User: A tyrosine sits amid the hydrophobic helical surface of this site on a RiboL-PSP-HEPN domain-containing protein from Vibrionaceae. How does a 72-residue minibinder engage it?

Target: MSGQIKQVAEKLIPHMEMLNAHFEESNSRFNSLMGKGHDDLGRVLKCHLIIEYYLNLYLSHQYGISDIDQIRLSFAQKVNLLPKQGNAVVYVKKGIERINKIRNRFGHKLDASICEGELNEIDDVLKVMRPETKDLSPIERIENFTATACTFLIVQPKEIEEIYADAFNLFLAEKTNNNAG

Starting binder: GFIFDPSLEPEERAYARLQALSKILKPLGGDETVIEFFDILLDILDKKYGDSDDPVLKSFRAAIEKLRKELE

This is the structural model for those sequences.
Amino acid sequence: MSGQIKQVAEKLIPHMEMLNAHFEESNSRFNSLMGKGHDDLGRVLKCHLIIEYYLNLYLSHQYGISDIDQIRLSFAQKVNLLPKQGNAVVYVKKGIERINKIRNRFGHKLDASICEGELNEIDDVLKVMRPETKDLSPIERIENFTATACTFLIVQPKEIEEIYADAFNLFLAEKTNNNAG
Amino acid sequence: GFIFDPSLEPEERAYARLQALSKILKPLGGDETVIEFFDILLDILDKKYGDSDDPVLKSFRAAIEKLRKELE
Repeated sequence: MSGQIKQVAEKLIPHMEMLNAHFEESNSRFNSLMGKGHDDLGRVLKCHLIIEYYLNLYLSHQYGISDIDQIRLSFAQKVNLLPKQGNAVVYVKKGIERINKIRNRFGHKLDASICEGELNEIDDVLKVMRPETKDLSPIERIENFTATACTFLIVQPKEIEEIYADAFNLFLAEKTNNNAG
Repeated sequence: GFIFDPSLEPEERAYARLQALSKILKPLGGDETVIEFFDILLDILDKKYGDSDDPVLKSFRAAIEKLRKELE
């Protein structure tokens, strides 16, 4: 299993003491799920479930929701609630959407396979973030993207998230106006 | 297997994101573009939190300055 998912899990929220028991249970379940060898279907489903776990944490923090599971949002609805601009998470959003499309196809067809041509959004991120993955199999690249995406979904303190949002807005405004005059 | 580590400090989370942002921004205009973004972060920190004693914000500033210096 990729060390990046473990590294991302190790970087989560050490100051959130009320979540320690939940994180310990989640860590045990996570390791059990990752410790079994599975075909591409099982590995895609794992990646999708891991991303949704971190989506839930991100959205709960972003919107102050104490029990996001009770709202009954679909994966696609959760992704649509991610910032449209002004946040680094936007960089991985299209790859997350692609994983959802791949997982949905596997949910309808047991003989589905992952095609090289359907990883463009994922590979766009990996060529920058993890260029060493370019020669890996499609499923291995999806797993490496999953670790990368979860890095961007890691909850930051509120003040730091606000600073990022303000900085991205100023940076994007400057880029949009570049060479206009 | 992979272990979820609840002891990860906010400073470590912030540093990891700054490194990731550096990688995203570099293809857009090289090290100069990364420095520009970090300078915007530092300016906002100064304007909004310049008087803060919050150790997390101080660590965040230090991380930005360290990564910025590595690009000079």

Model: All structures and binding effects here are computed, not measured. That tyrosine, target Y164, meets binder R17, L18, L21, L41 and F60, drawn from all three helices. Each trial mutates the parent, meaning the best binder so far.

User: Would the I3E, I44V variant bind more weakly than the parent, or more strongly?

Model: Probably neither; the predictions are roughly equal. The shorter V44 keeps target I163, D166 and A167 but loses L170, while E3 in the opening loop grazes target T151. The pose shifts, and the parent stays.

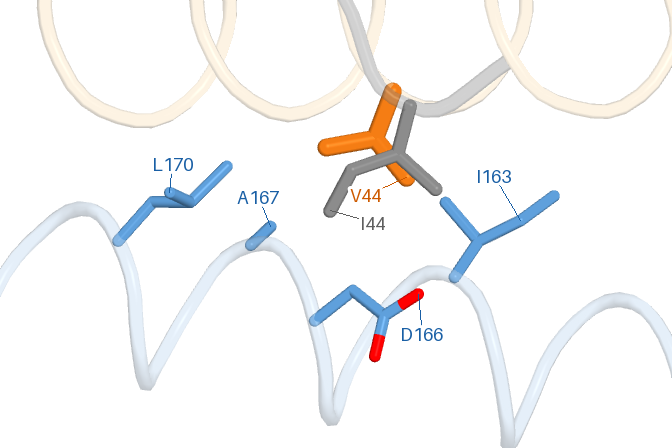
I44V, old side chain gray and new orange, with target I163, D166, A167 and L170 in blue. Dashes in these pictures mark polar contacts in a single prediction; a bond that most other predictions lack is treated as absent in the text.

User: Is the I3H, A14S variant a stronger binder?

Model: No, it is predicted to be equivalent, so neither mutation is kept. Binder position 3 still has no steady partner, and S14 in helix 1, like alanine, only brushes target Q156 and Y164.

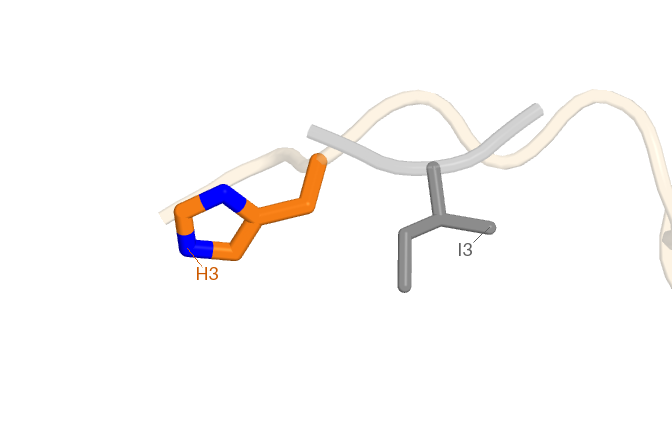
I3H, with no target residue close enough to draw.

User: How do F2A and D5S affect the favourability of binding?

Model: It is predicted to be unaffected, and the parent stays. Binder F2 has no stable contact to lose, and D5 gives up only a light touch on target N27.

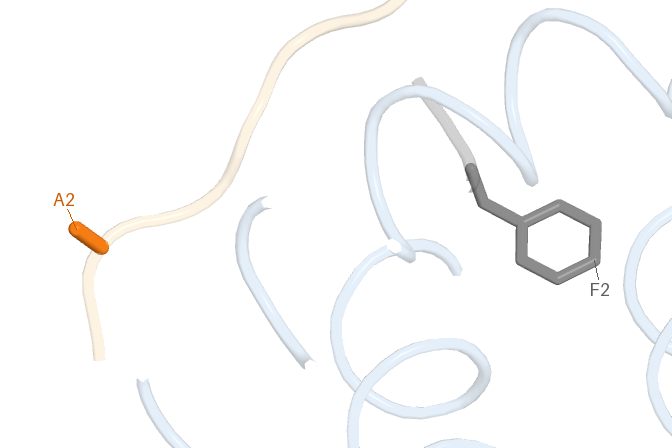
F2A, with no target residue nearby.

User: Would A20P, K23E and F60Q weaken or strengthen binding?

Model: Weaken it greatly, by prediction. No reliable pose emerges. In the parent, A20 meets target F152, K23 meets target M129, and F60 covers target I160, I163 and Y164. A helix-breaking proline, a reversed charge or a polar group on that hydrophobic patch could each be responsible.

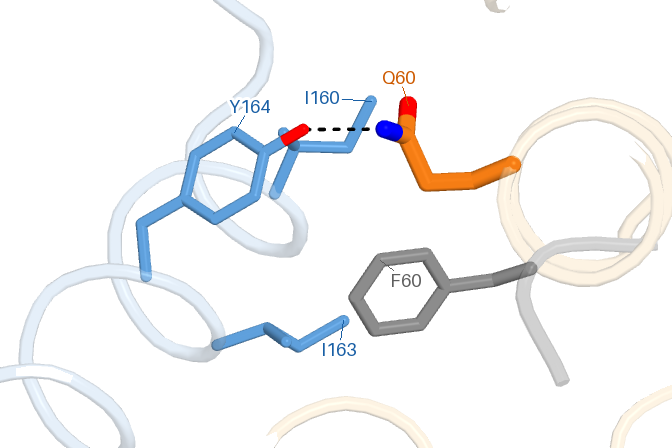
F60Q with target I160, I163 and Y164.

User: Do L8F and L21A make a stronger binder?

Model: No, an equivalent one as modelled, so the parent stays. Loop residue F8 finds no lasting partner. A21 loses target A88 and only skims Y164, though binder L18 and F37 gain contacts with that tyrosine, perhaps compensating.

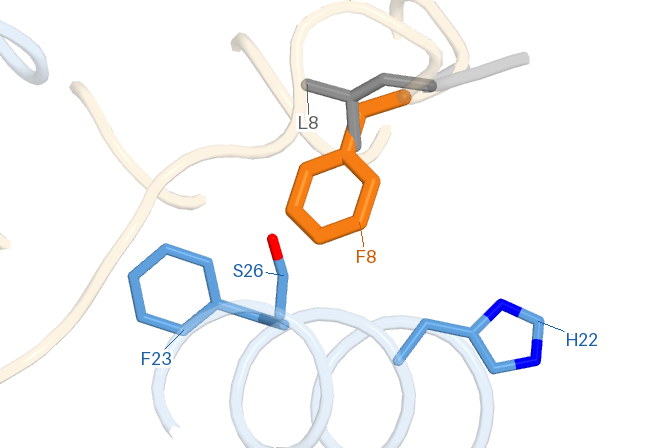
L8F with target H22, F23 and S26.

User: What do G1N and F4P do to the favourability of binding?

Model: It goes up in the prediction, and this becomes the parent. N1 gains a hydrogen bond to target R130. Where F4 rested on target Y54, P4 makes a backbone hydrogen bond to it and nestles against target C150, T151 and I154. Binder I3 now reaches target I50, Y54 and A147. Proline's rigidity may organise the loop, but neither mutation is tested alone.

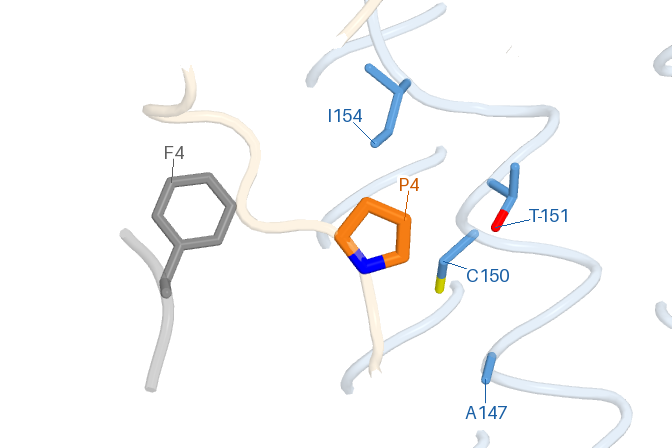
F4P with target A147, C150, T151 and I154.

User: Would the K23P, I44S variant bind more weakly or more strongly?

Model: Far more weakly, the prediction says. Small, polar S44 keeps target I163 but loses D166, A167 and L170. P23 still touches target M129, but lacks lysine's hydrogen bond to its backbone and may distort helix 1.

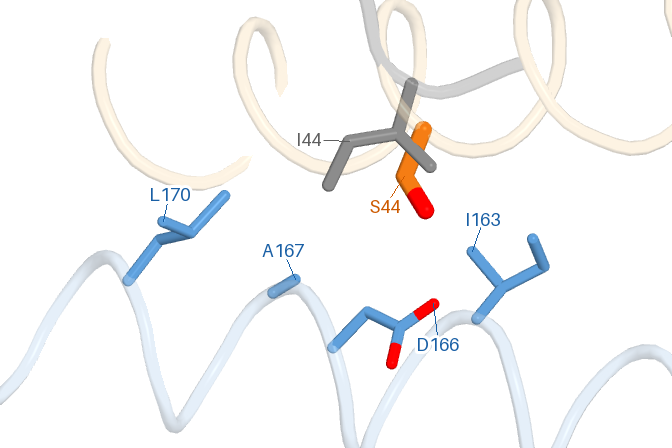
I44S with target I163, D166, A167 and L170.

User: Is the R13K, F60L variant stronger?

Model: No, it is predicted to be weaker. K13 stays against target I154 but loses the hydrogen bonds to target V155 and Q156. L60 keeps phenylalanine's partners, so the lost bonds are a plausible cause, although its smaller size may also matter.

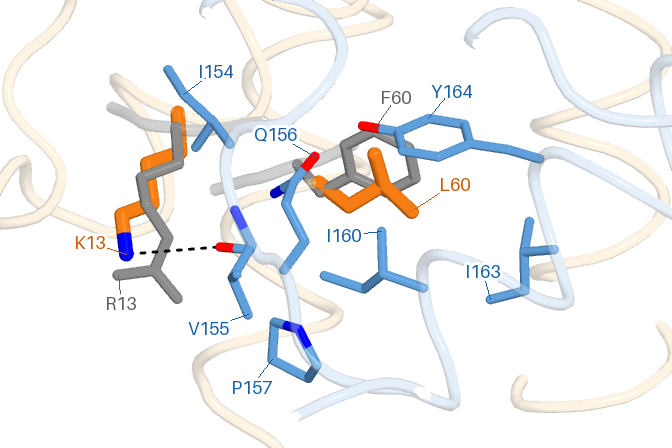
R13K and F60L with target I154, V155, Q156, I160, I163 and Y164.

User: How does the favourability of binding respond to P6A, L21M and I44Y?

Model: It goes down, as computed. A6 gives up proline's contacts with target Y53, Y54 and L57, possibly loosening the loop. M21 adds target A88, and Y44 retains isoleucine's partners, though the same partners need not mean an equally good fit.

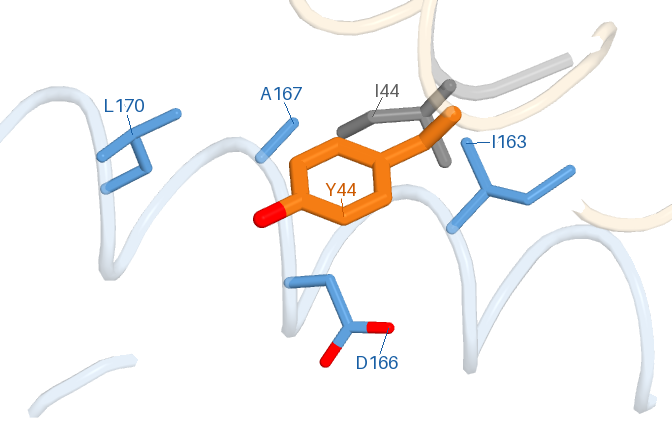
I44Y with target I163, D166, A167 and L170.

User: Would N1L with L21V bind more weakly or more strongly?

Model: More strongly, by prediction, and both are carried forward. L1 trades the hydrogen bond to target R130 for a glancing contact with N144. V21 keeps target Y164 and F168, while binder F37 gains packing on that tyrosine and L18 loses it. The smaller valine may let its neighbours settle differently.

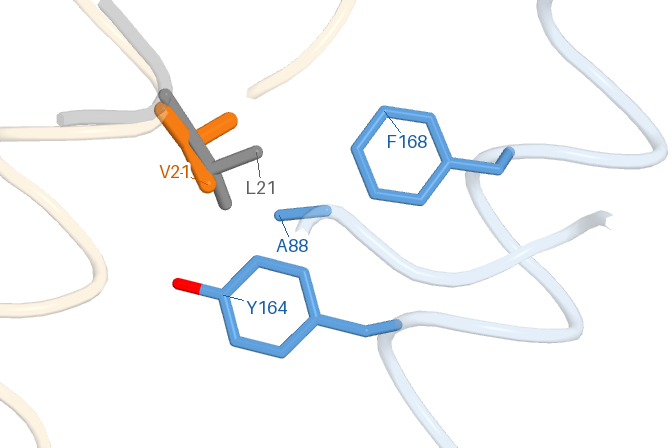
L21V with target A88, Y164 and F168.

User: Is the L45H, A62E, A63M variant a stronger binder?

Model: Yes, it is modelled as stronger and becomes the parent. H45 lies against target I163 as leucine did, and positions 62 and 63 in helix 3 remain off the interface. Binder L57 picks up target E159, but the contacts do not clearly explain the gain.

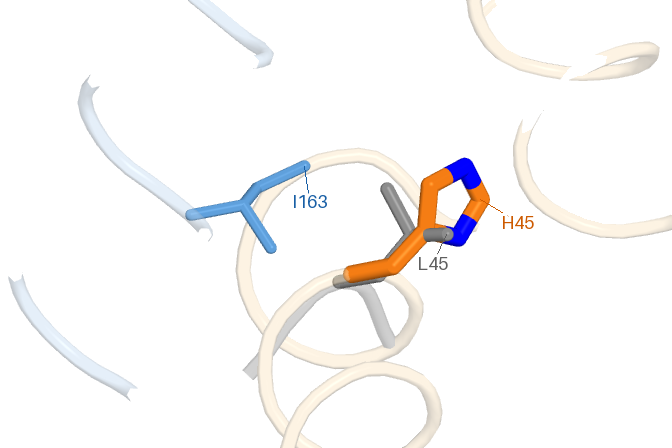
L45H with target I163.

User: How is the favourability of binding affected by A14L, R17E and H45F?

Model: It is predicted to fall sharply. Binder R17 donates hydrogen bonds to the backbone of target F152 and I154 and forms a salt bridge with target E161. Glutamate can do neither, which may explain the fall despite its new bond to target Q156. L14 swaps a backbone bond to target Q156 for contact with I160, F45 keeps target I163, and the pose shifts.

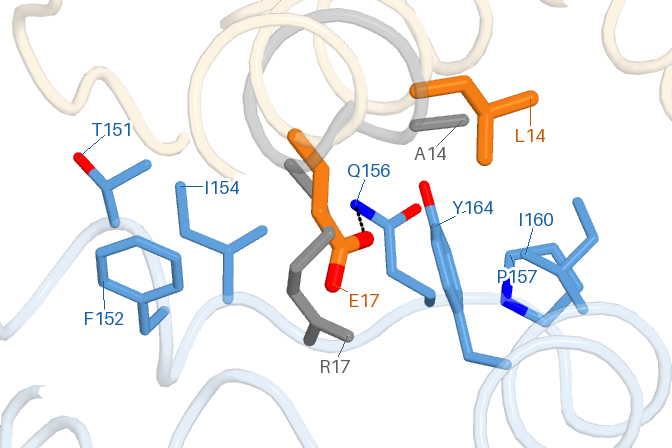
R17E and A14L with target F152, I154, Q156, I160 and Y164.

User: Would K23A and I44A give weaker or stronger binding?

Model: Much weaker binding is expected. The variant has no dependable pose to inspect. Alanine presumably cannot replace the reach of K23 toward target M129, or of I44 toward target I163 and its neighbours.

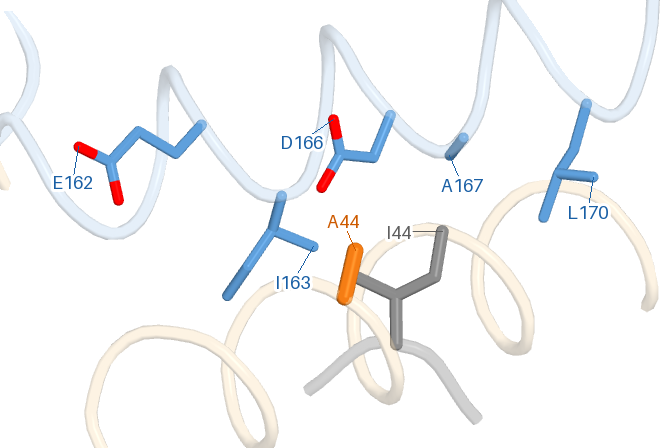
I44A with target I163, D166, A167 and L170.

User: Do V21T, K23P and I40L make a stronger binder?

Model: No, a far weaker one in the prediction. Polar T21 replaces packing on target Y164 and F168 with a hydrogen bond to the tyrosine. L40 keeps target F171 but loses A167 and L170. P23 still meets target M129, yet may again strain helix 1.

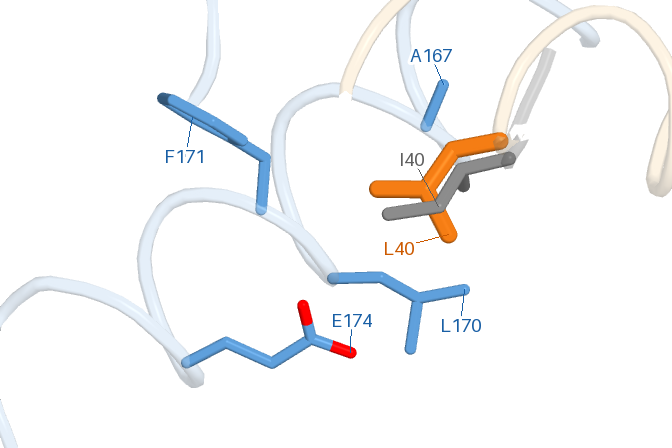
I40L with target A167, L170, F171 and E174.

User: What happens to the favourability of binding with L1N and A16L?

Model: It rises, as computed, giving a new parent. L1 sits against target E143, N144 and A147 in the previous parent, whereas N1 only grazes R130 and A147. L16 brushes target T151, as alanine did, and also I154. Such faint contacts leave the gain unexplained.

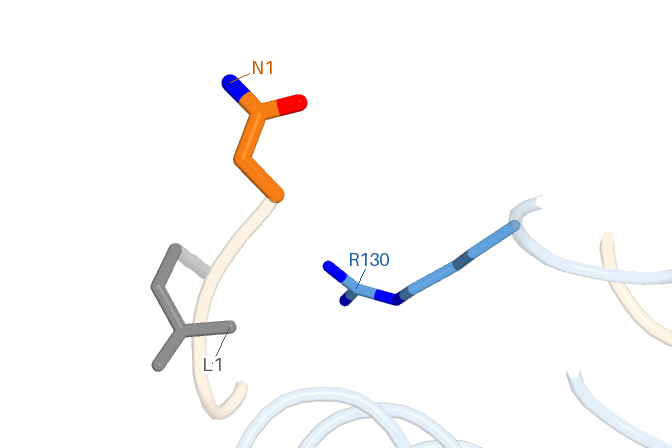
L1N with target R130.

User: Would the P4Y, R13L variant bind more weakly or more strongly?

Model: Far more weakly, as modelled. Y4 keeps the backbone bond to target Y54 but leaves C150 and T151, and binder I3 and P6 also shed contacts. L13 cannot donate arginine's hydrogen bond to target V155. Either loss could contribute.

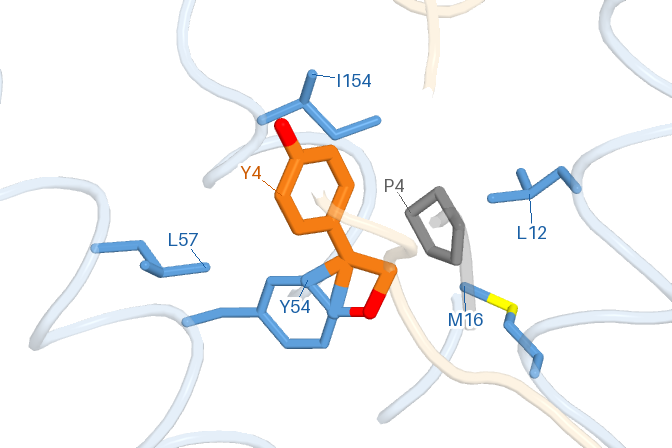
P4Y with target Y54, L57 and I154.

User: Which design is best overall?

Model: The one carrying G1N, F4P, A16L, L21V, L45H, A62E and A63M, predicted to bind far better than the start, with a confidently modelled interface.

Final binder: NFIPDPSLEPEERAYLRLQAVSKILKPLGGDETVIEFFDILLDIHDKKYGDSDDPVLKSFREMIEKLRKELE

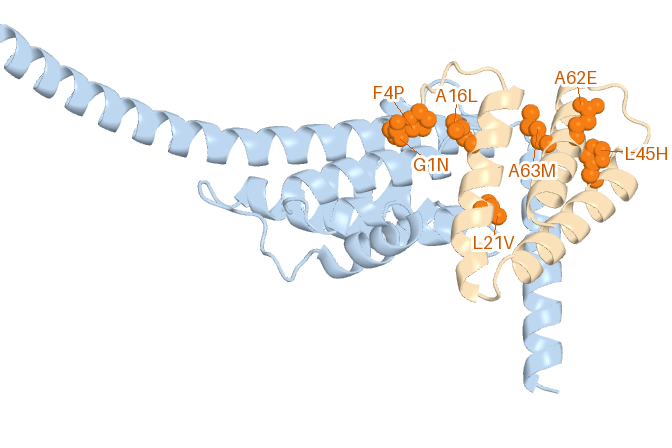
The final complex, target pale blue and binder pale orange, with side chains changed from the start as orange spheres.

User: What does this target want from a binder?

Model: The predictions favor a loop with I3, P4 and P6 fitted around target Y54, and arginines at binder positions 13 and 17 bonding to the backbone of target F152, I154 and V155. They also favor compact, nonpolar V21 against target Y164 and F168, lysine at 23 beside target M129, and branched I40 and I44 with aromatic F37 and F60 along the target helix from I160 to F171.

They disfavor variants with proline at binder position 20 or 23, an acid at 17, replacements for R13 or F60, or alanine, serine or tyrosine at 44, where valine is tolerated. Because the mutations always come in groups, each single-position preference remains an inference.